Scientist: The target is a polyketide cyclase, possibly one domain of a larger protein: MTTSKEIHWPEYYHPKNAQLHVRNETLIPAEAETIWSCLIHAPCWPQWGRAQTSVQILNGDGVELHKGTIFRWKARTLHFDCTVVEYLPHKRIAWKGKCGDVDMYHAWLLEPTDKGCLILTESTQRGGMTWLTKFFTSRNIHSYHRRWLDELKQQPECKKHKKQD
The starting binder, a minibinder of 87 residues: NRNEQLDAVTDAMLERVLPIVKEGKRDSRAATSPAEKQVVIDRVRPQLDAARGDYYRAVEAVKGEVSEEERREMRELIRLILTYLGQ
Every structure and outcome discussed here is computed: a gain or loss reflects how a structure prediction model scores the interface, not a laboratory measurement.

Scientist: Take L14F first. L14 is in the binder's helix 1 and packs against the target's L78 and F136. Would you expect L14F to help this binder engage the target?

Colleague: Yes, it should help; the predicted gain is plain. F14 still covers L78 and F136 and also reaches the target's T77, L132, T133 and T137. The likely reason is size: the larger aromatic side chain covers more of this mostly nonpolar patch. L14F is carried forward, so the running best now has F14.

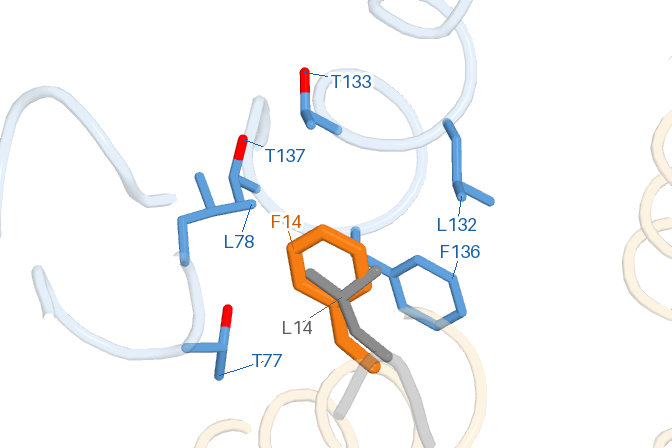
Close-up of L14F, with the old side chain in gray, the new one in orange and the target's T77, L78, L132, T133, F136 and T137 in blue. Each close-up shows one of several predicted models, with close polar atoms joined by dashes; a bond that most other predictions lack is treated as absent in the text.

Scientist: Next is a triple mutant on helix 1, D7G/K22R/R29E. In the running best, D7 forms a salt bridge with the target's R139 and an H-bond to its N140. K22 packs on C99, G100 and M129, and R29 forms a salt bridge with D101. Gain, loss, or no real change in binding?

Colleague: Loss, and a large one by prediction. G7 and E29 have no lasting contact with the target, and R22 keeps only M129. Glycine has no side chain to replace the acid's contacts, and E29 puts a negative charge where the partner, D101, is also negative. The three changes came together, so their shares can't be separated. The running best stands.

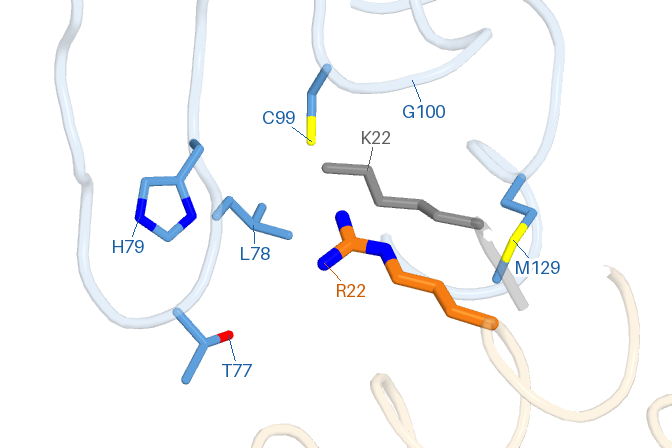
Close-up of K22R, with the target's T77, L78, H79, C99, G100 and M129.

Scientist: Now a single substitution, E15D. E15, also on helix 1, forms a salt bridge with the target's K74. Does the E15D variant gain or lose affinity compared with the running best?

Colleague: It is predicted to lose affinity, plainly though not drastically. D15 packs on the target's T77, but the salt bridge with K74 is gone. Aspartate has the same charge on a shorter side chain, so reach is the probable problem. E15 stays.

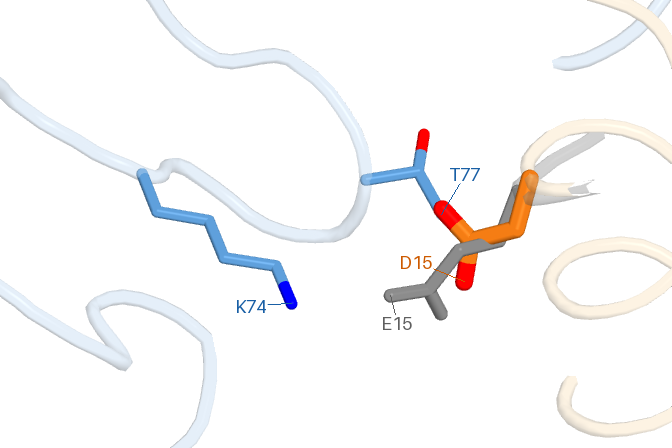
Close-up of E15D, with the target's K74 and T77.

Scientist: What about F14M/K22E/R29Y? F14 covers T77, L78, L132, T133, F136 and T137; K22 packs on C99, G100 and M129; R29 pairs with D101. Would you expect this mutant to help the binder engage the target?

Colleague: No, it should hinder engagement, and severely. M14 loses T77 and L132, E22 keeps only M129, and Y29 finds no steady contact. Elsewhere, the binder's Y84 loses its H-bond to D101. Tyrosine carries no positive charge to pair with D101, which may be part of the cost, but the set doesn't show which substitution matters most. Nothing is carried forward.

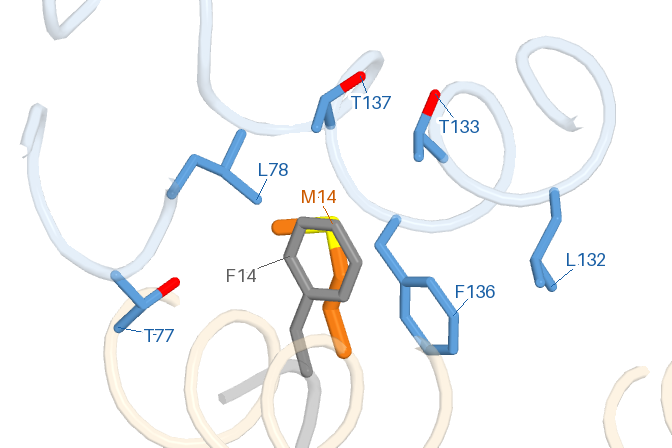
Close-up of F14M, with the target's T77, L78, L132, T133, F136 and T137.

Scientist: Say we engineer D11S/E15Y/L18V into helix 1. D11 has a salt bridge with the target's R76, an H-bond to Y144 and packing on T77. E15 pairs with K74, and L18 packs on L78. Gain, loss, or no real change?

Colleague: Loss, again a large one in the model. S11 makes an H-bond to the backbone of T77, and Y15 makes one to the backbone of H79 and packs on that residue. V18 has only slight contact with M129 and L132. Two acids have been replaced by uncharged residues, so the pairings with R76 and K74 are lost, and the new H-bonds apparently don't compensate. No single substitution can be blamed, and the running best is unchanged.

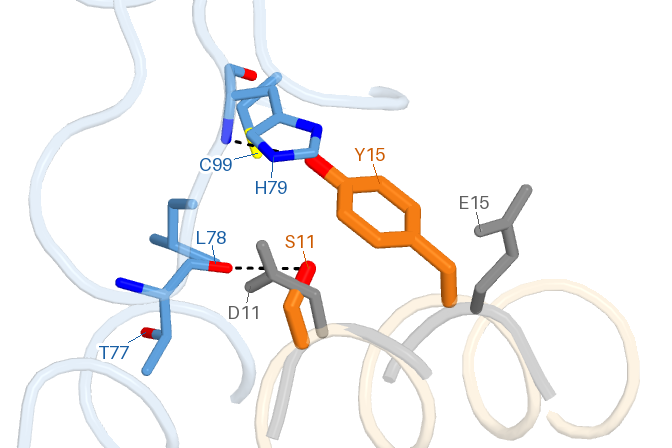
Close-up of D11S and E15Y, the old binder laid onto the new pose, with the target's T77, L78, H79 and C99.

Scientist: Back to position 14 alone, with F14V. The phenylalanine touches T77, L78, L132, T133, F136 and T137. Does the F14V variant gain or lose affinity compared with the running best?

Colleague: It is predicted to lose a great deal of affinity. V14 keeps only F136. Valine is nonpolar too, so the likely shortfall is size: it is too small to cover the patch. The salt bridges of D7 with R139 and E15 with K74 also disappear, although neither residue was changed. F14 stays.

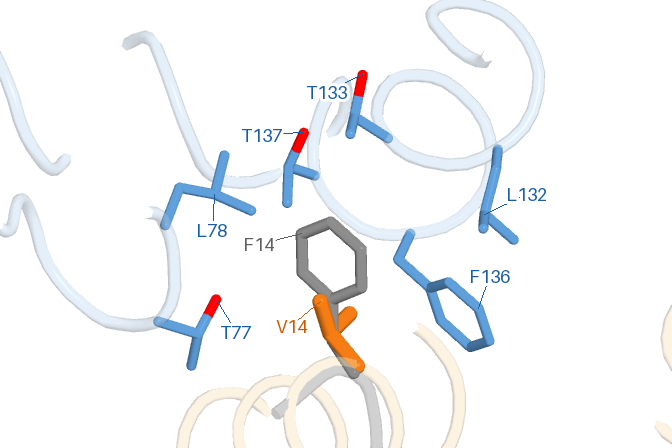
Close-up of F14V, with the target's T77, L78, L132, T133, F136 and T137.

Scientist: Consider M13F/F14L/R52F. M13 packs on the target's F136, F14 has the broad contacts we just covered, and R52, on helix 2, has no steady contact with the target. Would you expect this mutant to help?

Colleague: No, it should hinder engagement, with a large predicted loss. F13 still packs on F136, L14 keeps only T77 and F136, and F52 touches nothing steadily. The smaller residue at 14 gives up much of the patch, and F13 doesn't appear to make up for it. The trio leaves the individual contributions open, and the running best remains.

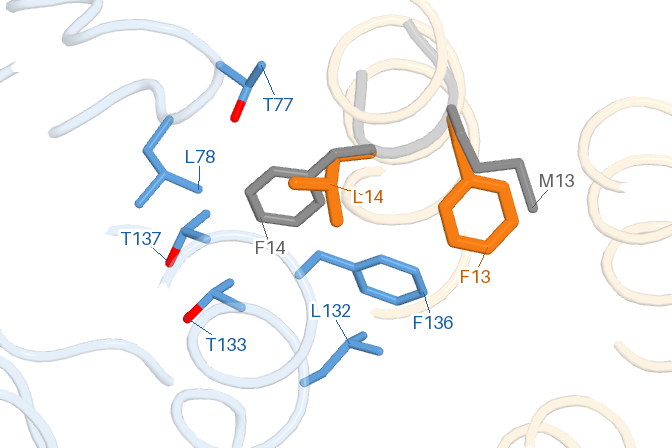
Close-up of M13F and F14L, with the target's T77, L78, L132, T133, F136 and T137.

Scientist: D7N is a gentler change near the start of helix 1. D7 has its salt bridge with R139 and its H-bond to N140. Gain, loss, or no real change in binding?

Colleague: Loss, predicted to be plain rather than large. N7 keeps the H-bond to N140 but not the salt bridge with R139. Asparagine is close to aspartate in size but has no charge, so the missing charge is the likely cause. D7 is retained.

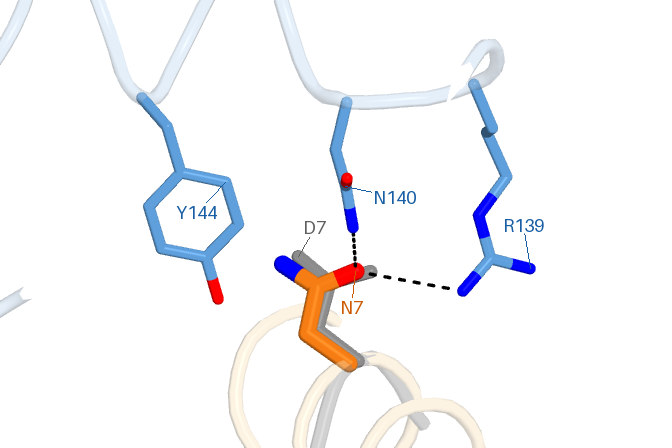
Close-up of D7N, with the target's R139, N140 and Y144.

Scientist: And E15H, where the glutamate pairs with K74? Does this variant gain or lose affinity compared with the running best?

Colleague: It loses affinity, by a wide margin in the prediction. H15 packs on T77 but has no salt bridge with K74. Histidine lacks glutamate's negative charge, which probably explains that lost pairing. Both of D7's polar contacts vanish as well. E15 stays in the running best.

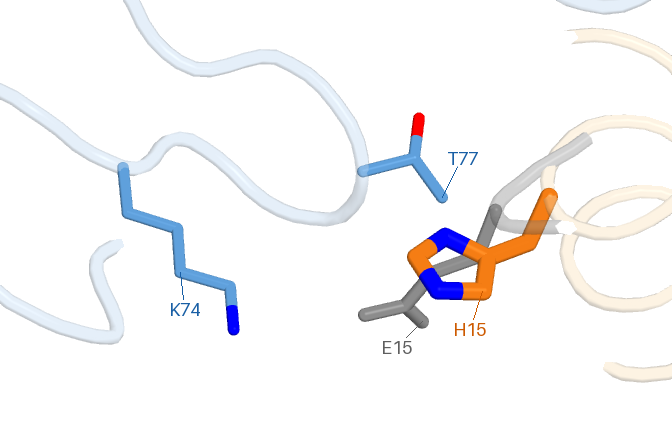
Close-up of E15H, with the target's K74 and T77.

Scientist: Now helix 3. L77 packs on the target's F135 and F136. Would you expect L77R to help this binder engage the target?

Colleague: No, it should hinder engagement, and strongly. R77 still packs on both phenylalanines and even adds an H-bond to the backbone of F135, so its own contacts don't explain the loss. One plausible cost is placing a charged group against such a nonpolar surface. L77 is kept.

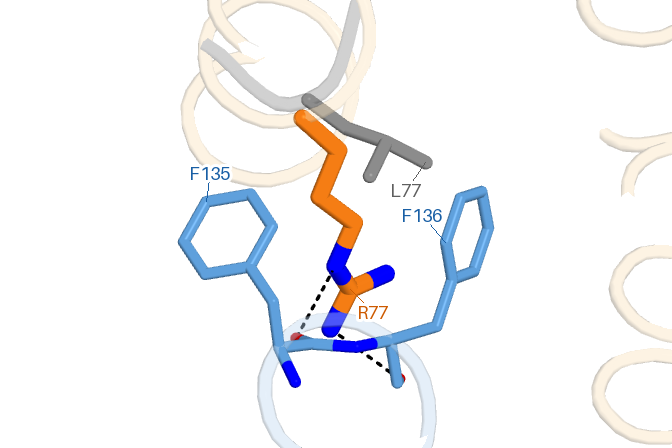
Close-up of L77R, the old binder laid onto the new pose, with the target's F135 and F136.

Scientist: R29H tests the salt bridge with D101 by itself. Gain, loss, or no real change?

Colleague: Loss, and a large one as modelled. H29 has no steady contact with the target. Histidine is shorter than arginine and mostly uncharged at neutral pH, so it is a poor substitute for pairing with D101. F14 also loses T77 and T137. R29 stays.

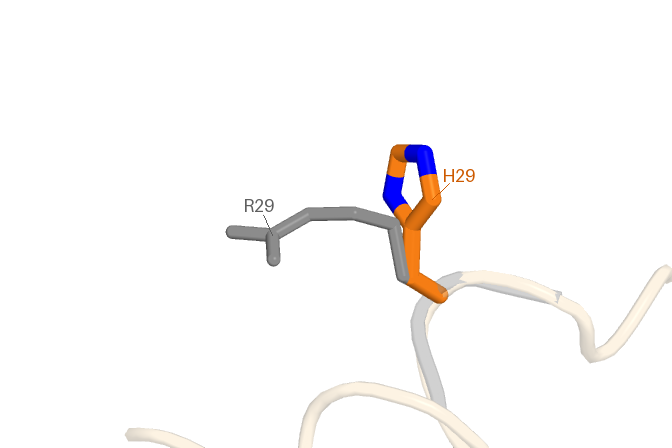
Close-up of R29H, the old binder laid onto the new pose, with no target residue close enough to be drawn.

Scientist: Then L6D/D7W/F14T. L6 has no steady contact, D7 bonds with R139 and N140, and F14 covers its usual patch. Does this mutant gain or lose affinity compared with the running best?

Colleague: It is predicted to lose much of its affinity. W7 gains a lot: packing on A51, R76, N140, Y144 and R147, plus an H-bond to S143. D6 only grazes N140, and T14 is left with F136 alone. The binder's pose shifts, and the salt bridges from E15 and R29 are lost. Threonine is small and partly polar, a weak replacement for phenylalanine, but the shares of the three changes remain unknown. The running best holds.

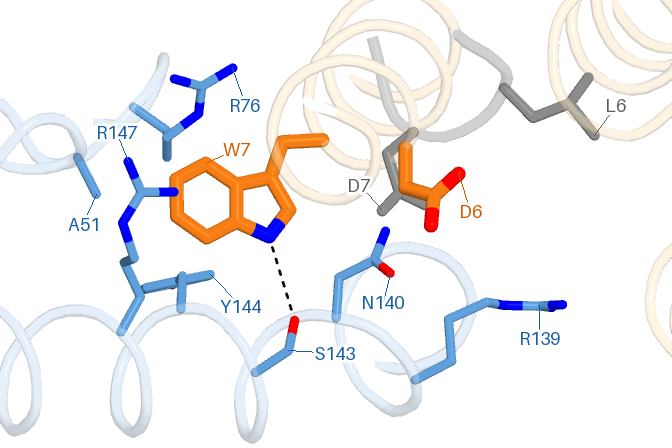
Close-up of L6D and D7W, with the target's A51, R76, R139, N140, S143, Y144 and R147.

Scientist: Next, P19N/K22L/L80Q. P19, on helix 1, has no steady contact; K22 packs on C99, G100 and M129; L80, on helix 3, packs on W131. Would you expect this combination to help?

Colleague: Yes, it should help, with a plain predicted gain. N19 still touches nothing steadily, L22 packs on M129, and Q80 keeps W131. The binder's L77 now reaches W131 and L132 as well, while F14 and I81 each give up L132. Leucine suits a nonpolar neighbor like M129, but the contacts don't show which substitution brings the gain. All three join L14F in the new running best.

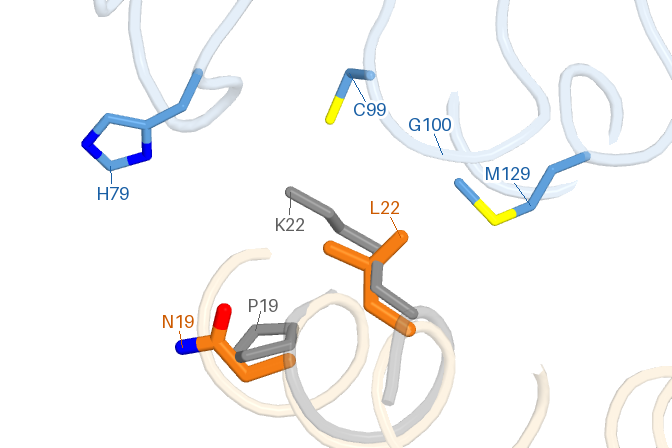
Close-up of P19N and K22L, with the target's H79, C99, G100 and M129.

Scientist: On that new background, try K25L. K25, on helix 1, only brushes the target's D101. Gain, loss, or no real change in binding?

Colleague: No real change is predicted. L25 packs on D101, and the binder's Y84 picks up G128. The lysine had no firm pairing to lose, which may be why removing its charge costs so little. The substitution isn't carried forward.

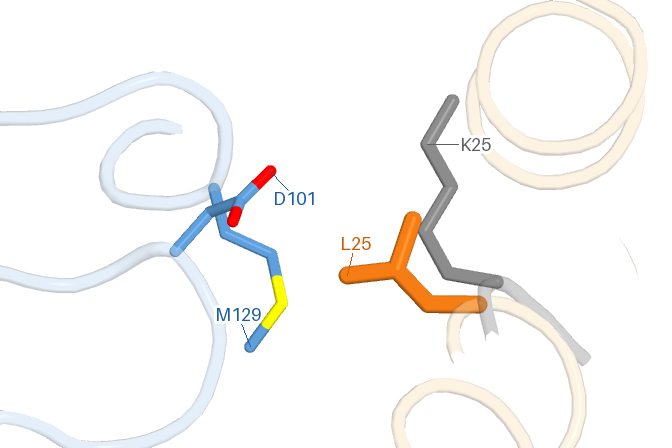
Close-up of K25L, with the target's D101 and M129.

Scientist: Finally, F14I. In the current running best, F14 packs on T77, L78, T133, F136 and T137. Does F14I gain or lose affinity?

Colleague: It loses affinity, and the predicted drop is large. I14 keeps only T77 and F136. Isoleucine is nonpolar but smaller than phenylalanine and not aromatic, so it probably leaves part of the patch uncovered. F14 stays.

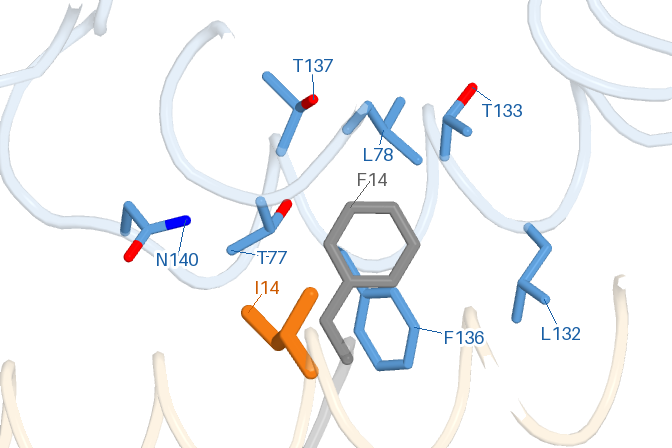
Close-up of F14I, with the target's T77, L78, L132, T133, F136, T137 and N140.

Scientist: Which design is the overall best, then?

Colleague: The one carrying L14F/P19N/K22L/L80Q, predicted to be far better than the start: NRNEQLDAVTDAMFERVLNIVLEGKRDSRAATSPAEKQVVIDRVRPQLDAARGDYYRAVEAVKGEVSEEERREMRELIRQILTYLGQ

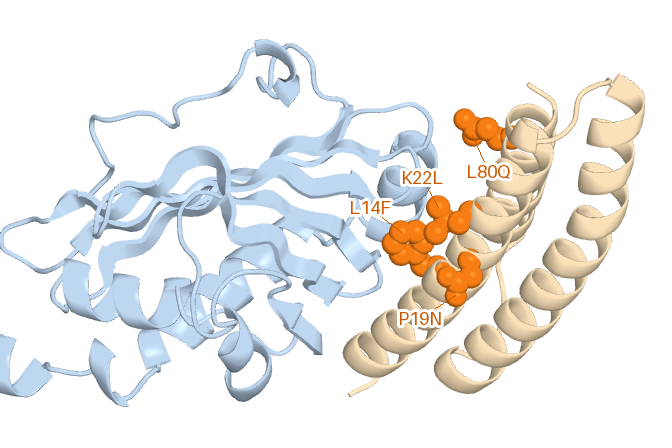
The whole final complex, with the target in pale blue, the binder in pale orange and the side chains that differ from the start as orange spheres.

Scientist: What does this target want from a binder?

Colleague: The predictions favor a large aromatic at position 14, against L78, T133, F136 and T137. Valine and isoleucine each fare far worse there alone, and methionine, leucine and threonine appear only in losing combinations. On helix 3, L77 should stay nonpolar against W131, L132, F135 and F136; arginine is costly.

Around that patch, charge matters. R29 should stay positive for D101, and E15 needs both its negative charge and its length for K74. An acid at D7 is favored over asparagine, though the final design shows only its H-bond to N140, not the R139 salt bridge. D11 pairs with R76, but it was changed only alongside other residues, so its own worth is less certain.

Leucine at 22 and glutamine at 80 are compatible with the best design, though neither is proven helpful alone. Position 25 looks tolerant. The main things to avoid are shrinking residue 14, putting a charge at 77, and giving up the pairings at 15 and 29 in exchange for new contacts elsewhere.